Engineer: The target is an NAD(P)-binding domain-containing protein from Streptomyces, possibly just one domain of it. Its sequence is: MARVAVLSAGSWGTTLAKVFADAGSDVSIHARRPGVVAEINVRHQNARYLPEVVLPDRFRATADPLEALAGARHAVLSIPAQALRANLAAWAPHIEPDAVVVSSMSACFSTRSVEDVADRGR

Our starting design is an 84-residue minibinder: DKKYLKELLALLAREDYHEGLIKALSKWIEDLRRRAEKAKSKEEREMYEFYALILELLRKEAIKKPADRNMKIEMRIIFKGIAQ

Predicted starting complex, target first:
Amino acid sequence: MARVAVLSAGSWGTTLAKVFADAGSDVSIHARRPGVVAEINVRHQNARYLPEVVLPDRFRATADPLEALAGARHAVLSIPAQALRANLAAWAPHIEPDAVVVSSMSACFSTRSVEDVADRGR
Amino acid sequence: DKKYLKELLALLAREDYHEGLIKALSKWIEDLRRRAEKAKSKEEREMYEFYALILELLRKEAIKKPADRNMKIEMRIIFKGIAQ
Repeated sequence: MARVAVLSAGSWGTTLAKVFADAGSDVSIHARRPGVVAEINVRHQNARYLPEVVLPDRFRATADPLEALAGARHAVLSIPAQALRANLAAWAPHIEPDAVVVSSMSACFSTRSVEDVADRGR
Repeated sequence: DKKYLKELLALLAREDYHEGLIKALSKWIEDLRRRAEKAKSKEEREMYEFYALILELLRKEAIKKPADRNMKIEMRIIFKGIAQ
């Protein structure tokens, strides 16, 4: 089973995570708020972005973005550019070497490209 | 791109949009794969391939289930993200 990491649980990220989970992927989405994590993991819901949708069991959330990234073949960076730059240095070492990285800034990054951006953004 | 979003929104306005949606997704997937083949960088190619993958998954789901309100919502959100 392919594993997909989504950072973080915004509208696009949550919807994309559901698309992959429905297709059979194991999805781990990063959500900062414990209430959102519990809503997803215990109640299998996200009423804010996907009202009346029951999320599949393989759709999981974590408050730890590094946990979400571990072992992922796809990493979706669904956060504003300012937050992305602030977090890239911490996240890049935990992105699998051959993972496909997709950003809401409309560019796919290789693992090497993400590490280069993080280094320069410091 | 914005083209796909505009086409999607026009399609979803129709009450009988479901069959048209499946045909449009097939057309858009093929176009994205052609764009990936013509891409000038690895990053651009991977972007188009990933968008094509997303649309393939959406098409597979649309074929399996009758269109509903959640499908419209998911399509709008996904295509808005792609258009950015």

What is the site like?

Analyst: It is largely hydrophobic. A target helix presents Trp12, Thr15, Leu16, Lys18, Val19, Phe20 and Ala23, with strand residues such as His74 and Val102 on one side and a loop carrying Val53 on the other. The binder covers it with helices 3 and 4. Every structure and binding outcome here is computed, with no measurement behind it.

Engineer: What do Phe50Arg in helix 3 and Ile78Tyr in helix 4 do together?

Analyst: Predicted affinity falls sharply. In the starting baseline, Phe50 lies against the target's Phe20, His74 and Val102, and Ile78 against its Thr15 and Leu16. The variant cannot be placed reliably. Burying a charge or adding a bulky ring could each be responsible.

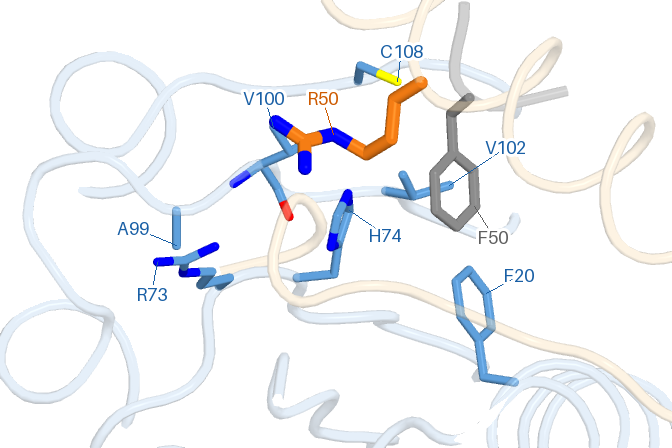
Phe50Arg overlaid on the baseline pose near target Phe20, His74 and Val102, with the old side chain gray, the new one orange and target residues blue. In every panel, a dashed line is a polar contact in that particular model; the discussion ignores those that don't recur across predictions.

Engineer: And Phe50Tyr with Leu53Trp, both in helix 3?

Analyst: This variant is predicted to bind far more weakly. Both original residues touch the target's Phe20, and no dependable complex emerges with the replacements. Crowding is plausible, though the pair doesn't reveal which mutation matters.

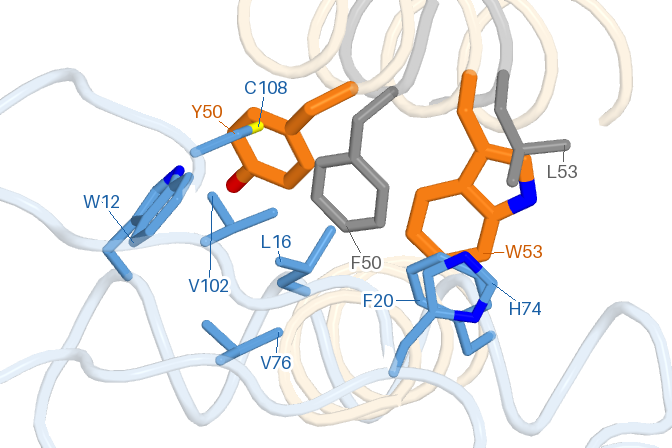
Phe50Tyr and Leu53Trp overlaid on the baseline pose near target Phe20, His74 and Val102.

Engineer: How about Glu74Met in helix 4?

Analyst: It is expected to enhance affinity and becomes the baseline. Glu74 forms a salt bridge with the target's Lys18 and rests against Thr15; methionine keeps both neighbors without the charge pairing. A nonpolar chain may suit Thr15 and the lysine's hydrocarbon stem better. Elsewhere, binder Ile54 reaches Phe20, Glu43 loses its contacts with Cys108 and Ser113, and Glu61 no longer sits by the like-charged Asp22, so the gain may not be purely local.

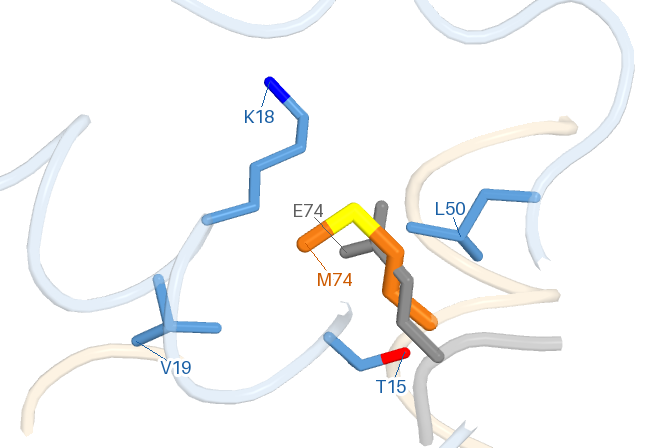
Glu74Met beside target Thr15, Lys18, Val19 and Leu50.

Engineer: What does Phe50Leu do on that baseline?

Analyst: It is predicted to be severely damaging. Phe50 nestles among the target's Phe20, His74, Val76 and Val102, whereas the leucine variant has no trustworthy placement. Being hydrophobic seems insufficient here; the ring's size and flat shape probably matter.

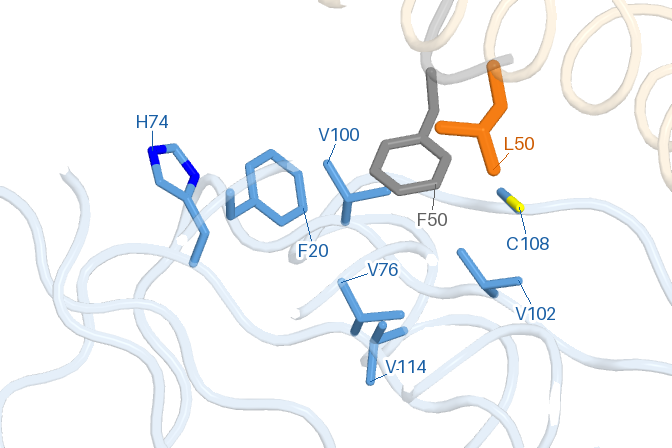
Phe50Leu among target Phe20, His74, Val76 and Val102.

Engineer: And Phe50Tyr alone?

Analyst: Again, predicted affinity drops steeply. The binding mode becomes uncertain, although only a hydroxyl is added. That pocket may lack room or a hydrogen-bond partner for it. This mutation could by itself account for the earlier result with Leu53Trp.

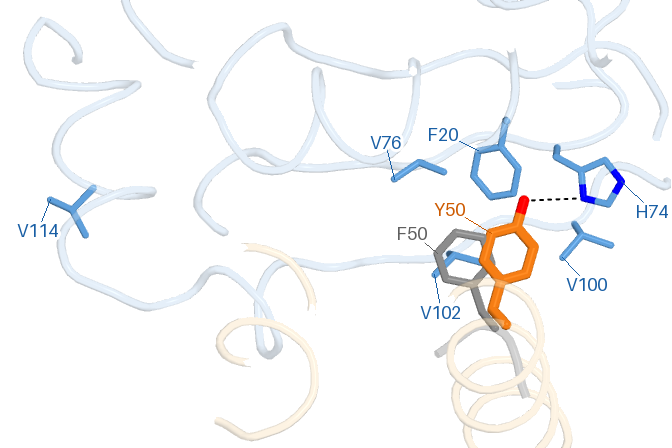
Phe50Tyr among target Phe20, His74, Val76 and Val102.

Engineer: What about Leu58Tyr in helix 3?

Analyst: That is expected to hurt badly. Leu58 only grazes the target's Val19, yet tyrosine leaves the complex poorly defined. So light a contact doesn't explain the loss, though the ring might disturb the binder's own packing.

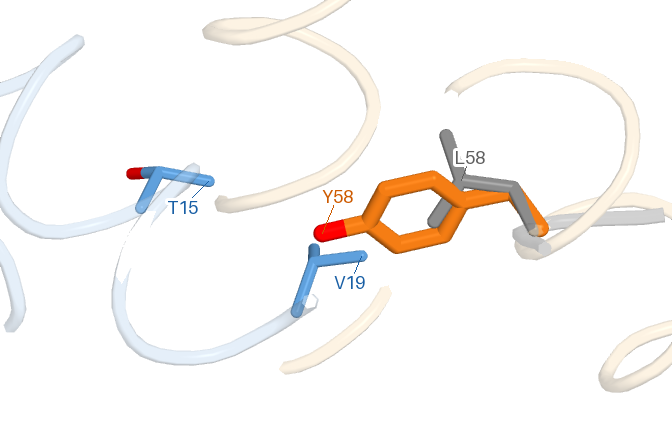
Leu58Tyr overlaid on the baseline pose near target Thr15 and Val19.

Engineer: How do Tyr51Met in helix 3 and Arg69Met in helix 4 fare?

Analyst: The pair is predicted to bind more weakly. Position 51 trades the target's Trp12 for Phe109, and position 69 loses a faint contact with Glu52. The binder repositions: its Met47 and Phe50 also meet Phe109, and Ile78 meets Val19, while Ile54 leaves Phe20. The new arrangement seems a poorer fit, but neither mutation can be singled out.

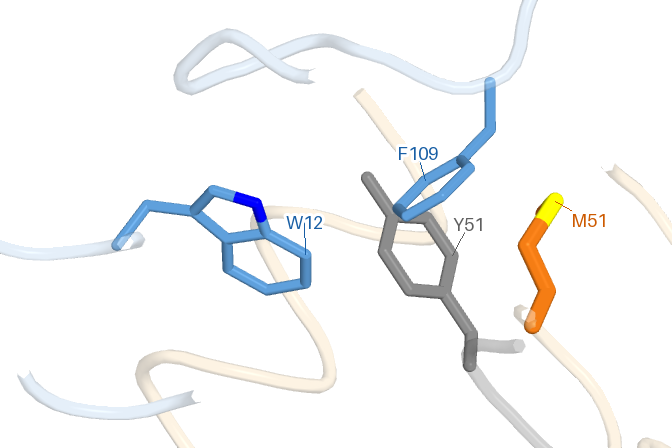
Tyr51Met with target Trp12 and Phe109.

Engineer: What happens with Ile54Val and Glu61Arg, both in helix 3?

Analyst: Predicted affinity rises, and both mutations join the baseline. Valine keeps isoleucine's contacts with the target's Leu16 and Phe20, while neither residue at 61 touches the target consistently. The contacts don't explain the gain; a more comfortable fit at 54 or the changed surface charge might contribute.

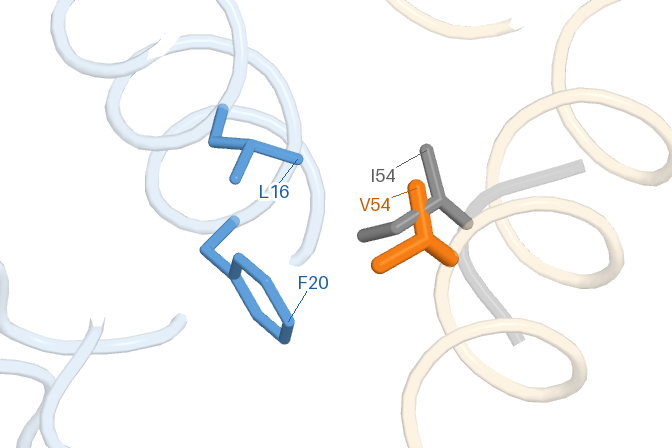
Ile54Val against target Leu16 and Phe20.

Engineer: And Tyr51Phe with Met74Val?

Analyst: They are predicted to be tolerated, with essentially no change, so the baseline stays. Tyr51 here leans on the target's Val102, while phenylalanine just brushes it and Trp12. Val74 keeps Thr15 and Lys18 but misses the target's Leu50, which methionine reaches. New contacts from binder Ile73 to target Val53, and from Ile78 to Val19, may compensate.

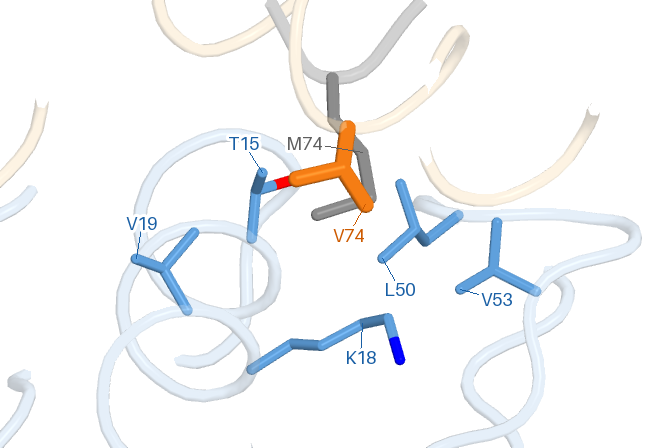
Met74Val near target Thr15, Lys18 and Leu50.

Engineer: What about Leu53Phe and Leu57Trp in helix 3?

Analyst: They are expected to reduce affinity greatly. Phe53 still touches the target's Phe20. Trp57 keeps Val19 and Ala23 but exchanges Phe20 for Asp22. The binder's Phe50 also loses His74, Tyr51 loses Val102 and Val54 loses Phe20, suggesting that the larger rings prop the helix away from the surface.

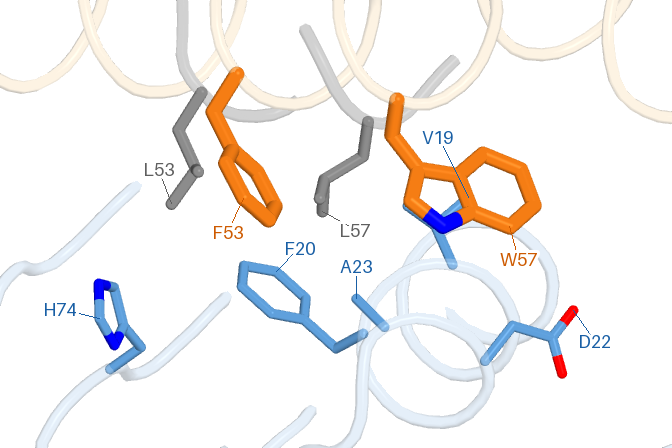
Leu53Phe and Leu57Trp near target Val19, Phe20, Asp22 and Ala23.

Engineer: And Leu53Gly with Arg61Glu?

Analyst: The variant is predicted to bind much more weakly. Glycine gives up leucine's contact with the target's Phe20, and the binder sits differently. Position 61 stays off the target either way. Lost packing and a floppier helix are plausible causes, but the restored negative charge could contribute too.

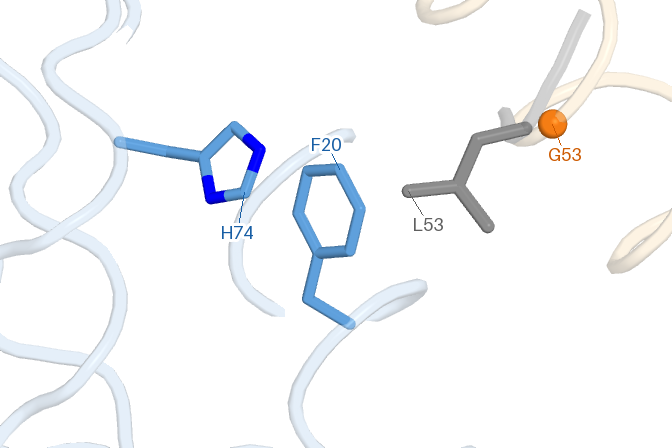
Leu53Gly near target Phe20 and His74.

Engineer: What comes of Tyr51Thr and Leu57Tyr?

Analyst: There is a large fall in predicted affinity. Threonine no longer reaches the target's Val102, while Tyr57 retains leucine's partners, Val19, Phe20 and Ala23. The missing ring at 51 may matter, or the ring at 57 may fit poorly despite having the same neighbors.

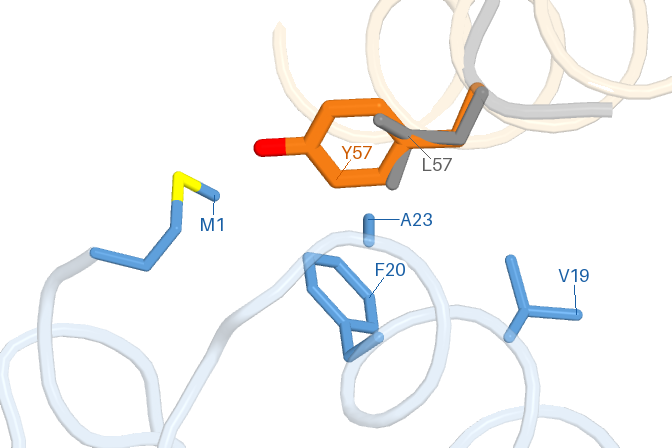
Leu57Tyr against target Val19, Phe20 and Ala23.

Engineer: How about Leu57Met with Ile78Pro?

Analyst: These are expected to hurt severely. Leu57 covers the target's Val19, Phe20 and Ala23, and Ile78 its Trp12, Thr15 and Leu16, but the variant gives no credible docking. Proline likely disrupts helix 4, so this says little about methionine at 57.

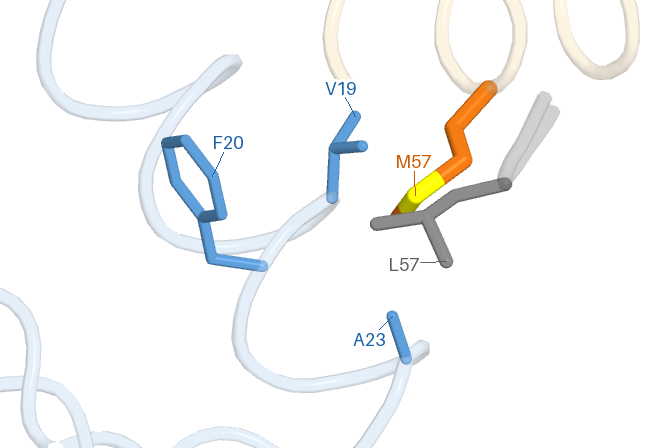
Leu57Met near target Val19, Phe20 and Ala23.

Engineer: What does Leu9Glu in helix 1 do?

Analyst: It is expected to reduce affinity. Neither side chain makes a lasting contact with the target, yet binder Tyr51 loses Val102 and Ile78 loses Trp12. The effect looks indirect, perhaps from a charge unsettling the fold that supports the binding helices.

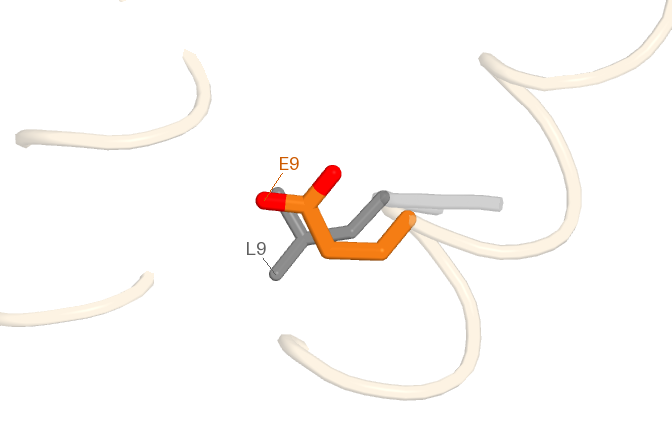
Leu9Glu, with no target residue close enough to draw.

Engineer: And Phe50Met with Ile77Gly in helix 4?

Analyst: Predicted affinity plunges. Phe50 in this baseline touches the target's Leu16, Phe20, His74, Val76 and Val102, and Ile77 lies on Trp12 and Thr15. The variant's placement is unresolved. Losing the ring or stripping a side chain from helix 4 could each be costly.

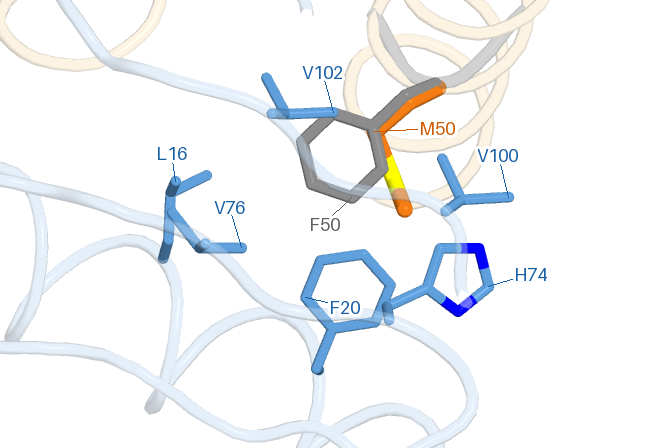
Phe50Met overlaid on the baseline pose among target Leu16, Phe20, His74, Val76 and Val102.

Engineer: What about Glu46Val in helix 3 with Ile78Ala?

Analyst: That combination is predicted to bind more weakly. Position 46 moves from the target's Val100 to Cys108. Alanine at 78 loses Leu16 and only skims Trp12 and Thr15, probably leaving a gap. Binder Phe50 and Tyr51 also lose His74 and Val102, respectively, and either mutation could be involved.

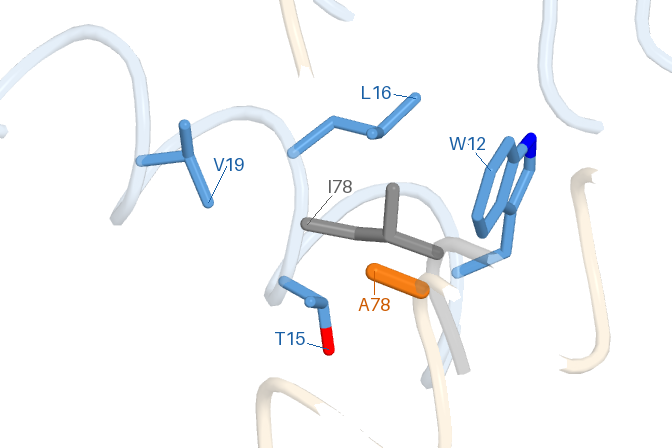
Ile78Ala near target Trp12, Thr15 and Leu16.

Engineer: And Phe50Glu with Tyr51Ile?

Analyst: They are predicted to be highly damaging. The original rings both meet the target's Val102, and without them no convincing complex forms in the prediction. A carboxylate would be costly to bury in Phe50's mostly nonpolar pocket, though isoleucine's share is unknown.

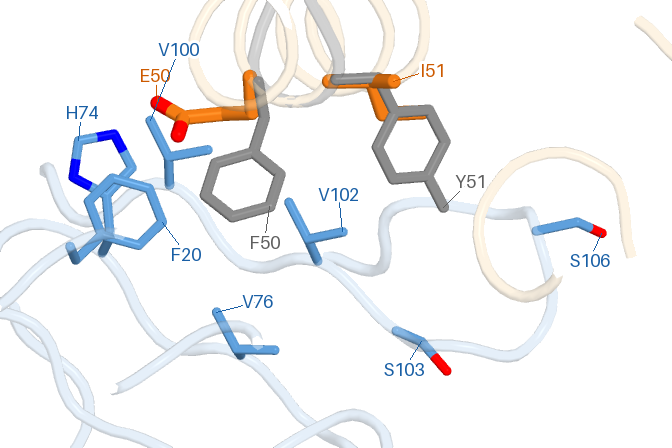
Phe50Glu and Tyr51Ile overlaid on the baseline pose near target Phe20, His74 and Val102.

Engineer: How do Asn70Leu and Ile73Arg in helix 4 fare?

Analyst: They are predicted to be advantageous, and both enter the baseline. Leu70 keeps asparagine's contact with the target's Val53, offering it a nonpolar partner. Ile73 has no persistent contact, whereas arginine hydrogen-bonds to the backbone of target Tyr49. Either or both may secure this loop, even though binder Ile78 loses Trp12.

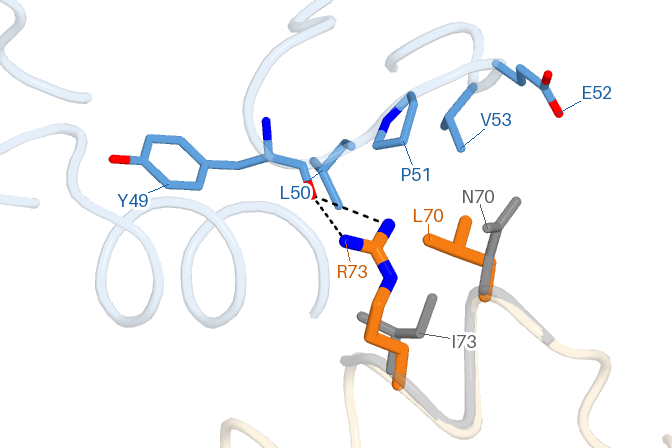
Asn70Leu and Ile73Arg beside the target loop from Tyr49 to Val53.

Engineer: What about Met47Phe and Val54Phe in helix 3?

Analyst: The pair is expected to reduce affinity substantially. Met47 has no regular target partner, while Phe47 reaches Val102 and the stretch from Met105 to Cys108. Phe54 adds Val19 and Met105 to Leu16 and Phe20. Binder Phe50 and Tyr51 also gain Met105, and Ile78 gains a backbone hydrogen bond to Trp12. However, Tyr51 loses Trp12 and Val102, and Leu53 loses Phe20. The added bulk appears to displace better-fitting contacts.

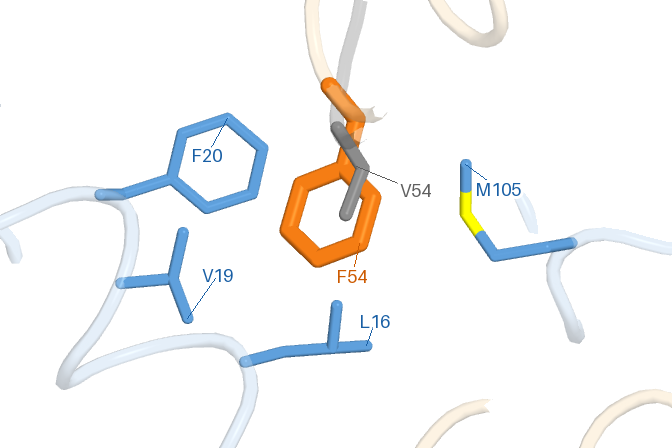
Val54Phe among target Leu16, Val19, Phe20 and Met105.

Engineer: Which design comes out best overall?

Analyst: The one carrying Ile54Val, Glu61Arg, Asn70Leu, Ile73Arg and Glu74Met. It is predicted to bind far more tightly than the start, with a confidently modelled interface. Its sequence is: DKKYLKELLALLAREDYHEGLIKALSKWIEDLRRRAEKAKSKEEREMYEFYALVLELLRKRAIKKPADRLMKRMMRIIFKGIAQ

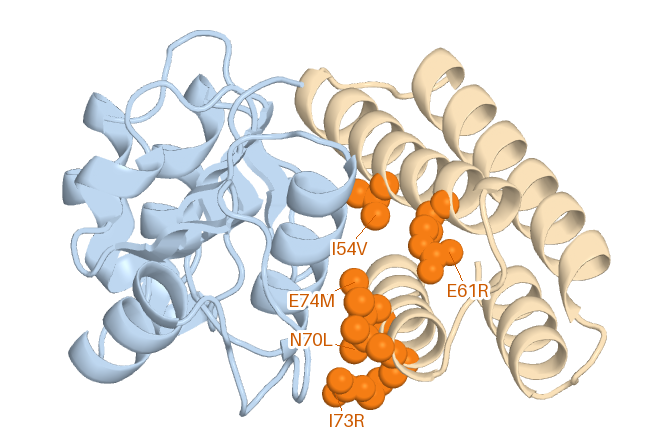
The whole final complex, with the target pale blue, the binder pale orange and side chains that differ from the start as orange spheres.

Engineer: So what does this target want from a binder?

Analyst: The predictions favor a closely fitted hydrophobic face. On helix 3, that means phenylalanine at 50, in the pocket of target Phe20, His74, Val76 and Val102, where even leucine or tyrosine is disfavored. They also favor an aromatic at 51 toward Trp12 and Val102, and aliphatic Leu53, Val54, Leu57 and Leu58 around the target's Leu16, Val19, Phe20 and Ala23.

On helix 4, they favor a nonpolar residue at 74 over the salt bridge to Lys18, and isoleucines at 77 and 78 over Trp12, Thr15 and Leu16. Leu70 and Arg73 are favored as a pair against the target loop, as are Val54 and Arg61 on helix 3.

The predictions argue against charge at binder position 50 or 9, large rings at 53, 54, 57 or 58, and glycine or proline in the binding helices. Much of that evidence comes from paired mutations, so it is firmest for Phe50, Leu58, Met74 and Leu9, where single mutations isolate the effect.